Designing a minibinder against mannose-1-phosphate guanylyltransferase

Target, mannose-1-phosphate guanylyltransferase from leotiomyceta: MEYKLSTRRKLNEFNDVSIPESSTLSSLNARRMAVARLMLGRVGKNANIEQAFFVTWGCNTFIGDDVYINRDVSIYDDSLVEIGDRVLIGPGVCICTGTHAIDAKSRQECEGTSSAQPIIIEADCWIGARATILPGVRIGRGTTIAAGAVVTRDSDSGCLAGGVPAKVIRRLE

Starting binder: DDVRERIKNYLLFLEEQMDELEENGYDVSELEEIYDELEDIKNDEDLDEDEKYELRRKAMREAHDLIQEIRSQ

Backbone model:
């Protein structure tokens, strides 16, 4: 509980929209990313994360080199989230490792018991705007996920996938 | 030192997970072993930052696998 509050305080700092008079775009980005490096399990070289940003814990999220994460991305990292090098994450993407029992009675009887499975987005992927990545999914290297997709199962490498649930539309390699 | 802070943050997370599991009656002794391993990694003066990073990632993967296994009982 105390650690979650610490993450929330860092998120408030990361998402601060104030612009001090001496600011440049570069200095604002650098301060924001310094907070991300304190908050996340890893932030690679030349990574950039736009505000607003949400992460549940931070310690479970690993971001590779040259990653770009657009605005309004949420990462529920109750398990490991690994984002490979050169991945592009579109605005409004939701990456969720956690879930609850489907049955309402089981949820009531378990009282906050939840499960989480890791998510791996391999290098060179592009996750389109407002896509949702569900628990336990591995997205193969070089794959593009179309905007608005809900990815419920692992995706092959080098594909275009989309829809709800997401399916391969065509191969890119 | 950055690696010490990152391991410290994860240990806090792991403590919260172990506390919840114990409240629900689960045995956390294997997770306690991983907790101790991470403490040792944090305090090891002979490991460089890359070595600590790789050992931390390995230990974290083991911990998350165990947590998932315990919760599936």
């Amino acid at each position: 509980m105390e650690y979650k509050l610490s993450t929330r305080r860092k998120l408030n700092e990361f998402n601060d929209v104030s612009i001090p008079e001496s600011s440049t775009l570069s200095s604002l980005n650098a301060r924001r990313m310094a907070v991300a490096r304190l908050m996340l399990g890893r932030v690679g070289k030349n990574a950039n994360i736009e505000q607003a940003f949400f992460v549940t814990w931070g310690c479970n999220t690993f971001i590779g080199d040259d990653v770009y994460i657009n605005r309004d991305v949420s990462i529920y990292d109750d398990s490991l989230v690994e984002i490979g090098d050169r991945v592009l994450i579109g605005p409004g993407v939701c990456i969720c490792t956690g879930t609850h029992a489907i049955d309402a009675k089981s949820r009531q009887e378990c009282e906050g018991t939840s499960s989480a499975q890791p998510i791996i987005i391999e290098a060179d992927c592009w996750i389109g705007a407002r896509a949702t990545i569900l628990p336990g999914v591995r997205i193969g290297r070089g794959t593009t996920i179309a905007a608005g997709a809900v990815v419920t199962r692992d995706s092959d490498s080098g594909c275009l996938a989309g829809g709800v649930p997401a399916k391969v539309i065509r191969r890119l390699e | 030192d950055d690696v010490r802070e990152r391991i410290k943050n994860y240990l806090l997370f792991l403590e919260e997970q172990m506390d919840e599991l114990e409240e629900n009656g689960y045995d956390v002794s294997e997770l306690e072993e991983i907790y101790d391993e991470l403490e040792d990694i944090k305090n090891d003066e002979d490991l460089d930052e890359d070595e600590k990073y790789e050992l931390r990632r390995k230990a974290m993967r083991e911990a998350h696998d165990l947590i998932q296994e315990i919760r599936s009982q």

All structures and binding outcomes here are computed predictions, not measurements.

1. Problem: Do F to V at position 13, H to Y at 64 and Q to E at 68 improve the binder's fit? Solution: No, predicted binding worsens sharply, and no reliable pose emerges. In the starting binder, F13 on helix 1 packs against target Y3, W57, C59 and N60, while H64 on helix 3 hydrogen-bonds to target N60. Shrinking one or enlarging the other may disrupt this patch. Binder Q68 only grazed the target.

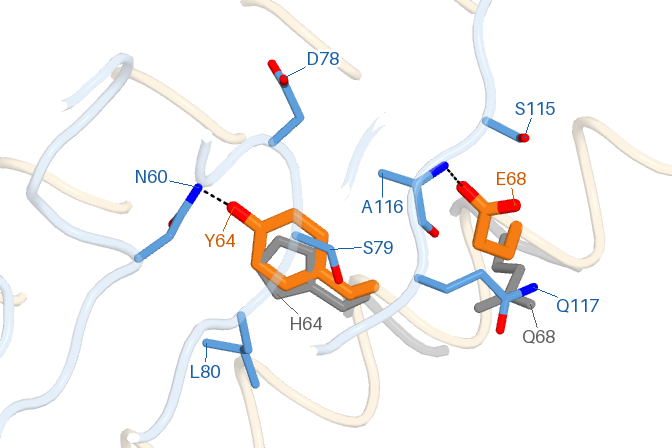
H to Y at 64 and Q to E at 68 near target N60, S79 and Q117, with old side chains gray, new ones orange and target residues blue. Each close-up shows one of several predicted models, with close polar atoms joined by dashes; a bond that most other predictions lack is treated as absent in the text.

2. Problem: True or false: R to W at position 6, N to M at 9 and R to N at 57 would outperform the starting binder. Solution: False, the variant is predicted to underperform badly. The original side chains touch target G41, Y3 and F62 respectively, and binder R57 also pairs with target E82. Without a dependable pose, the cause is unclear.

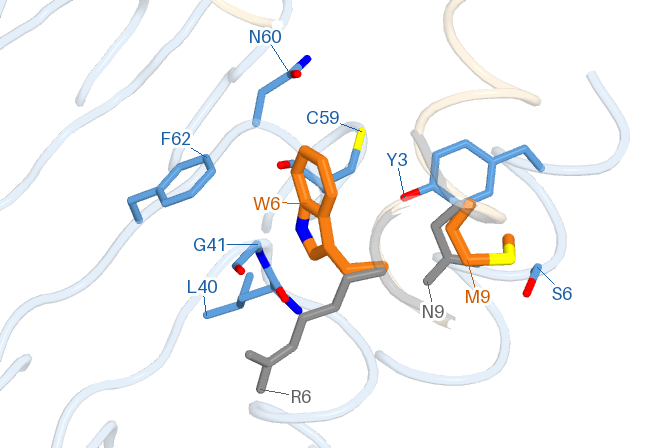
R to W at 6 and N to M at 9, overlaid on the earlier pose near target Y3 and G41.

3. Problem: What would you anticipate from Y to T at position 10, E to F at 16 and Y to F at 53? Solution: A large predicted decline. Binder T10 hardly reaches target C59, where the tyrosine packed. Binder F16 still meets target W57 but loses M1 and the hydrogen bond to the Y3 backbone. Binder F53 keeps its contacts, so the helix 1 losses seem likelier causes.

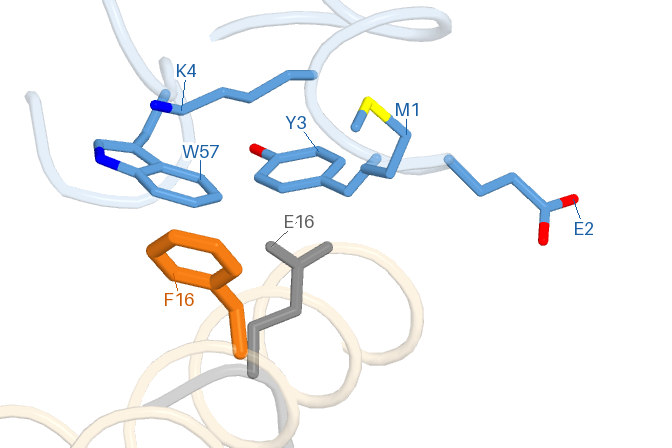
E to F at 16 beside target M1, Y3 and W57.

4. Problem: Should I prioritize L to S at position 12, Q to H at 68 and R to Q at 71? Solution: No particular reason; predicted binding is about the same. Binder S12 still touches target Y3, H68 packs against target Q117, and Q71 hydrogen-bonds to the target's S114 backbone. New contacts at the rim bring no net gain, and the starting binder stays.

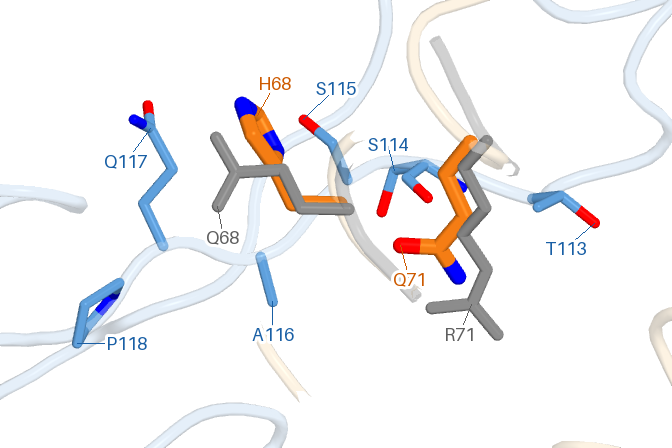
Q to H at 68 and R to Q at 71 along target S114 to Q117.

5. Problem: Is binding gained or reduced with E to F at position 16, H to Y at 64 and R to Q at 71? Solution: Greatly reduced in the prediction, with no trustworthy pose. Glutamine at 71 was tolerated in variant 4, so suspicion falls on disturbing the binder's hydrogen bonds from E16 to target Y3 and from H64 to target N60.

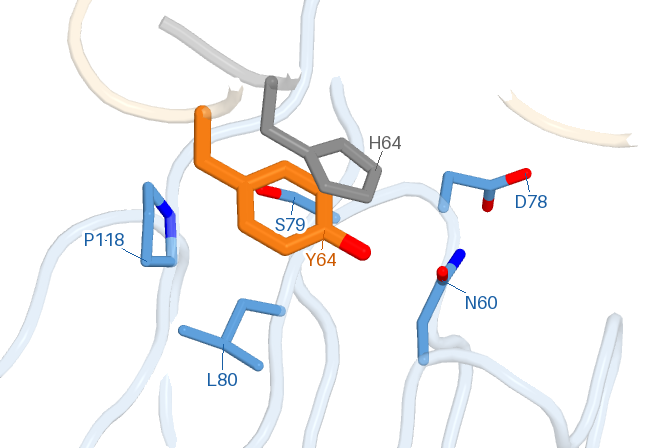
H to Y at 64 beside target N60, S79 and L80.

6. Problem: What follows from R to Q at position 6, Y to R at 10 and Y to K at 53? Solution: Decline, predicted to be steep, with the pose unresolved. The binder's tyrosines covered target C59, R42 and F62. Flexible, positive side chains may replace those rings poorly, especially beside the positive target R42.

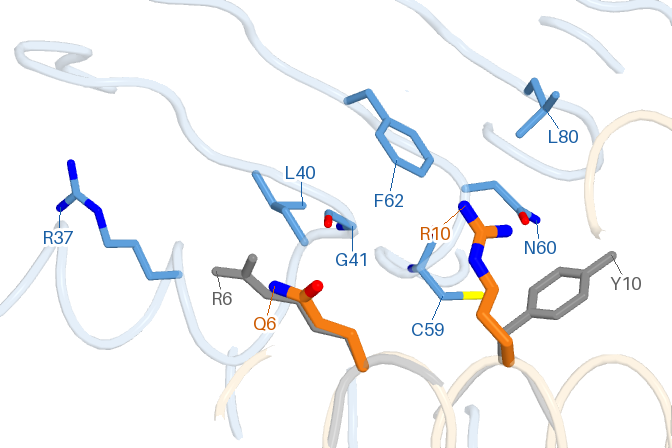
R to Q at 6 and Y to R at 10, overlaid on the earlier pose near target G41 and C59.

7. Problem: Do E to Q at position 16, E to K at 20 and H to W at 64 improve complementarity? Solution: No, computed binding is far weaker and the placement uncertain. Binder E20 only brushed target G112 and T113, whereas E16 and H64 both made hydrogen bonds. Tryptophan may be too bulky for the histidine's site at target N60, S79 and L80.

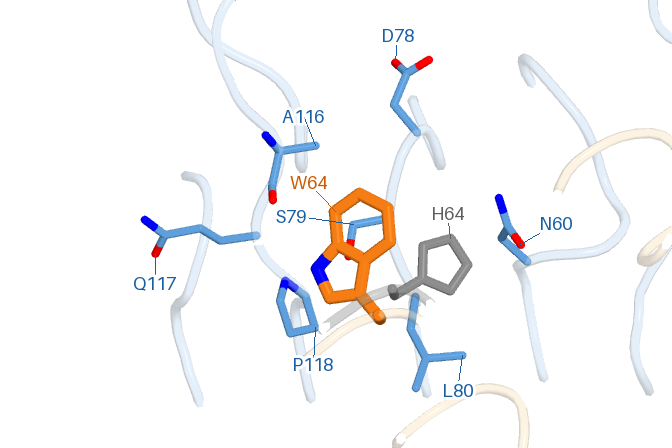
H to W at 64 beside target N60, S79 and L80.

8. Problem: True or false: N to E at position 9, Q to E at 17 and E to R at 20 would beat the best design so far. Solution: False, the variant is expected to fall far behind and has no convincing pose. Binder N9 lay against target Y3, while the other two scarcely touched the target. New charges near target Y3 and W57 might be costly to bury.

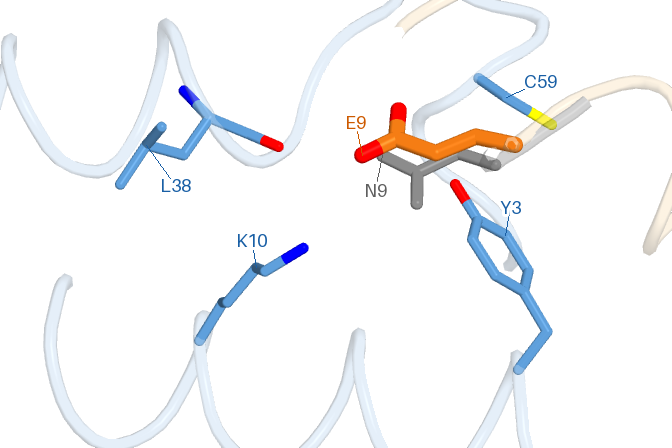
N to E at 9 near target Y3, K10 and L38.

9. Problem: What would you expect from D to E at position 2, Y to F at 53 and R to L at 57? Solution: A predicted improvement, making this the best design so far, and all three substitutions carry forward. Binder position 2 has no steady contact before or after. Binder F53 stays on target R42 and F62, and L57 keeps F62 while giving up the salt bridge to target E82. Less polar neighbours may suit the target's F62 ring, though no substitution is isolated.

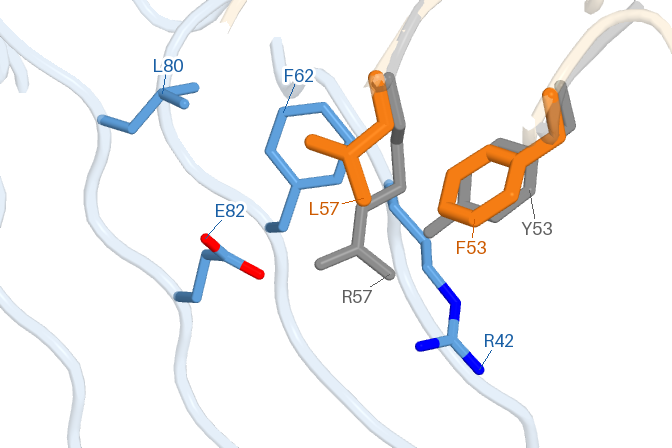
Y to F at 53 and R to L at 57 around target R42, F62 and E82.

10. Problem: Should I prioritize F to W at position 13, E to K at 15 and E to D at 54? Solution: No, predicted binding falls. Binder W13 keeps target Y3, W57 and C59 but loses N60, and binder E16 no longer packs on target W57. Positions 15 and 54 make no lasting contact, so the larger ring probably fits less well.

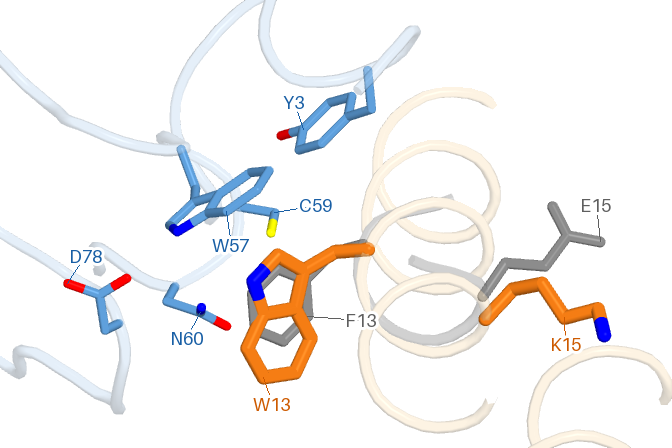
F to W at 13 and E to K at 15, with target Y3, W57, C59 and N60.

11. Problem: Is binding gained or reduced with E to A at position 16, R to F at 56 and Q to V at 68? Solution: Heavily reduced, by prediction. Binder A16 cannot hydrogen-bond to the target's Y3 backbone and hardly reaches W57. Binder F56 loses both the bond to the target's G41 backbone and contact with F62. Binder R6 now bonds to G41 and V68 meets target Q117, but these apparently cannot compensate.

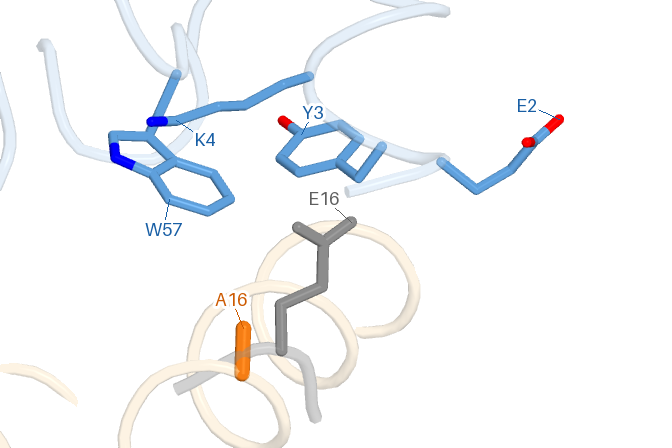
E to A at 16 beside target Y3 and W57.

12. Problem: What is the effect of E to Q at position 51, K to A at 52 and Q to V at 68? Solution: None, as modelled, so variant 9 stays. Binder positions 51 and 52 have no stable contact, and V68 again packs on target Q117. This suggests that variant 11 suffered at position 16, 56 or both.

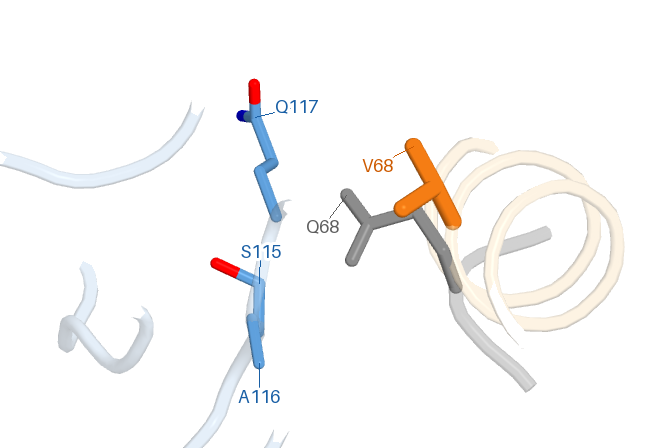
Q to V at 68 near target A116 and Q117.

13. Problem: Do N to Y at position 9, F to L at 53 and L to Y at 57 improve the fit? Solution: No, predicted binding worsens greatly, leaving no credible pose. Binder Y9 may crowd target Y3, and the other substitutions reshape the cover over target F62, but their effects cannot be separated.

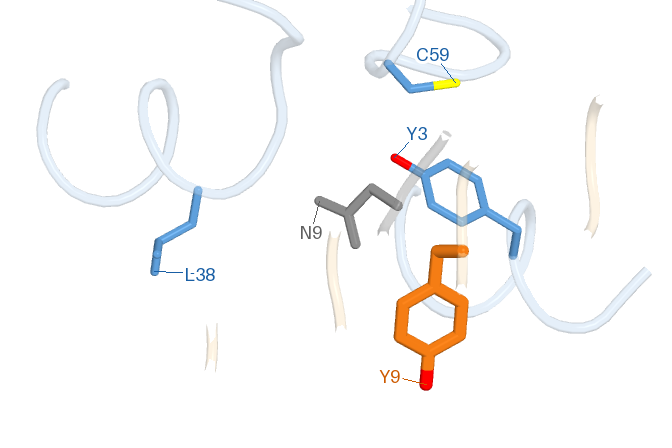
N to Y at 9 near target Y3, L38 and C59.

14. Problem: True or false: F to T at position 13, R to N at 61 and H to T at 64 would outperform variant 9. Solution: False, it is predicted to underperform, and it binds in a different modelled pose. Binder T13 leaves the target's Y3 and W57 patch for G41 and F62. Binder N61 trades the salt bridge with target E82 for a hydrogen bond to S79, and T64 touches target N60 without bonding. The larger originals probably hold the binder in register.

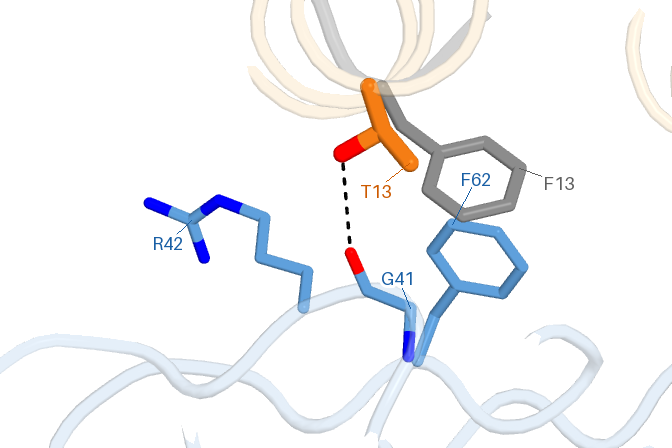
F to T at 13, with the old binder overlaid on the new pose near target G41, R42 and F62.

15. Problem: What would you anticipate from R to N at position 6, L to F at 57 and M to V at 60? Solution: A predicted improvement, and all three carry forward into the best design so far. Binder N6 hydrogen-bonds to the target backbone at R37 and L40, where arginine bonded only to R37. Binder F57 extends from target F62 to L80 and E82, while V60 keeps only L80 and R56 also leaves F62. Binder E2 now meets target R37, and E5 touches target L38 and forms a salt bridge with K10. Closer seating of helix 1 and broader ring packing may both contribute.

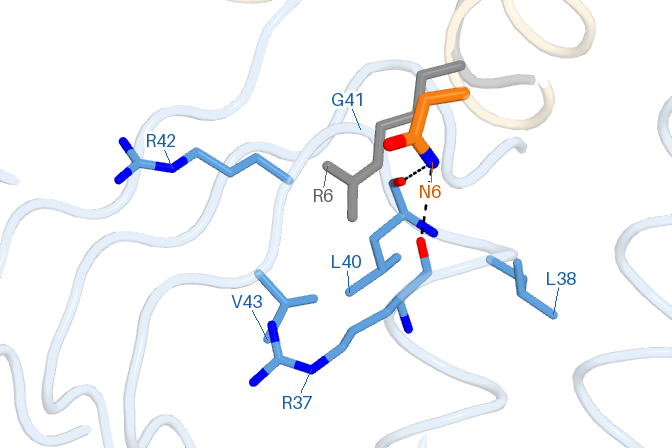
R to N at 6 beside target R37, L38 and L40.

16. Problem: Should I prioritize F to I at position 13, R to I at 61 and Q to I at 68? Solution: No, expected binding drops steeply and the pose is undetermined. The binder gives up its ring against target Y3 and W57 and its salt bridge to target E82. Hydrophobicity alone seems unable to replace that shape and charge.

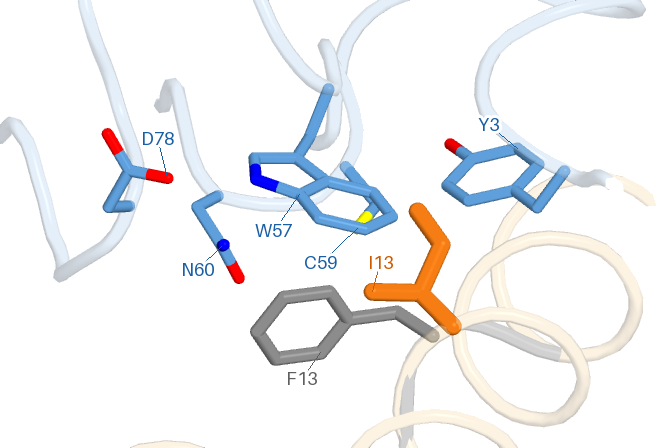
F to I at 13, overlaid on the earlier pose near target Y3, W57 and C59.

17. Problem: Is binding gained or reduced with E to M at position 16, F to Y at 57 and Q to M at 68? Solution: Much reduced, as computed. Binder M16 keeps target W57 but loses the Y3 backbone bond. Binder Y57 gains a hydrogen bond to target E82 but loses L80, and M68 packs on target P118. Losing the glutamate is again a plausible cause.

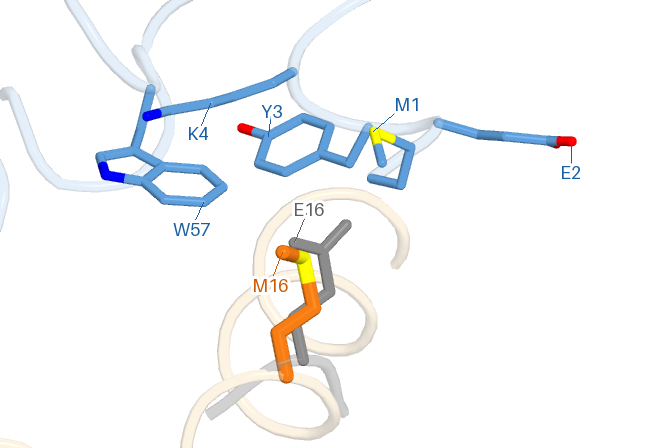
E to M at 16 beside target Y3 and W57.

The best design overall is variant 15, with a confidently predicted interface: DEVRENIKNYLLFLEEQMDELEENGYDVSELEEIYDELEDIKNDEDLDEDEKFELRFKAVREAHDLIQEIRSQ

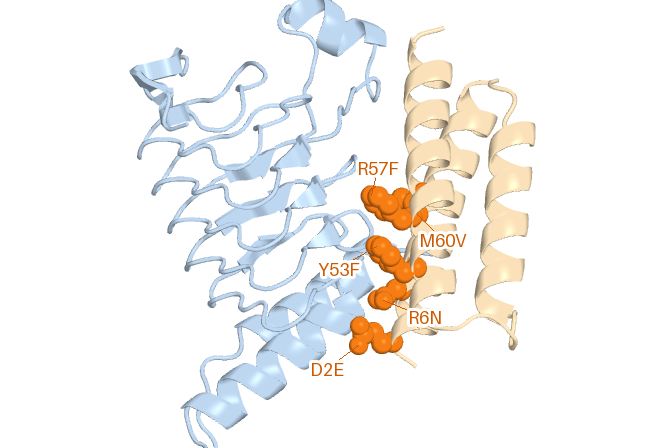
The final complex, with the target pale blue, the binder pale orange and side chains changed from the start as orange spheres.

On binder helix 1, the predictions favor F13 against target Y3, W57, C59 and N60, Y10 over target C59, and E16 bonding to the target's Y3 backbone. Small polar N6 and N9 reach the target backbone around R37 to L40, and acidic E5 pairs with target K10. On helix 3, they favor nonpolar F53, F57 and V60 across target F62 and L80, with R56 bonding to the target's G41 backbone, R61 to target E82 and H64 to target N60.

They disfavor replacing binder F13, E16 or H64: every variant that did so ranked lower, though always with other substitutions present. Bulk or charge at binder position 9 also looks risky, while extra rim contacts from positions 68 and 71 offer no evident predicted gain.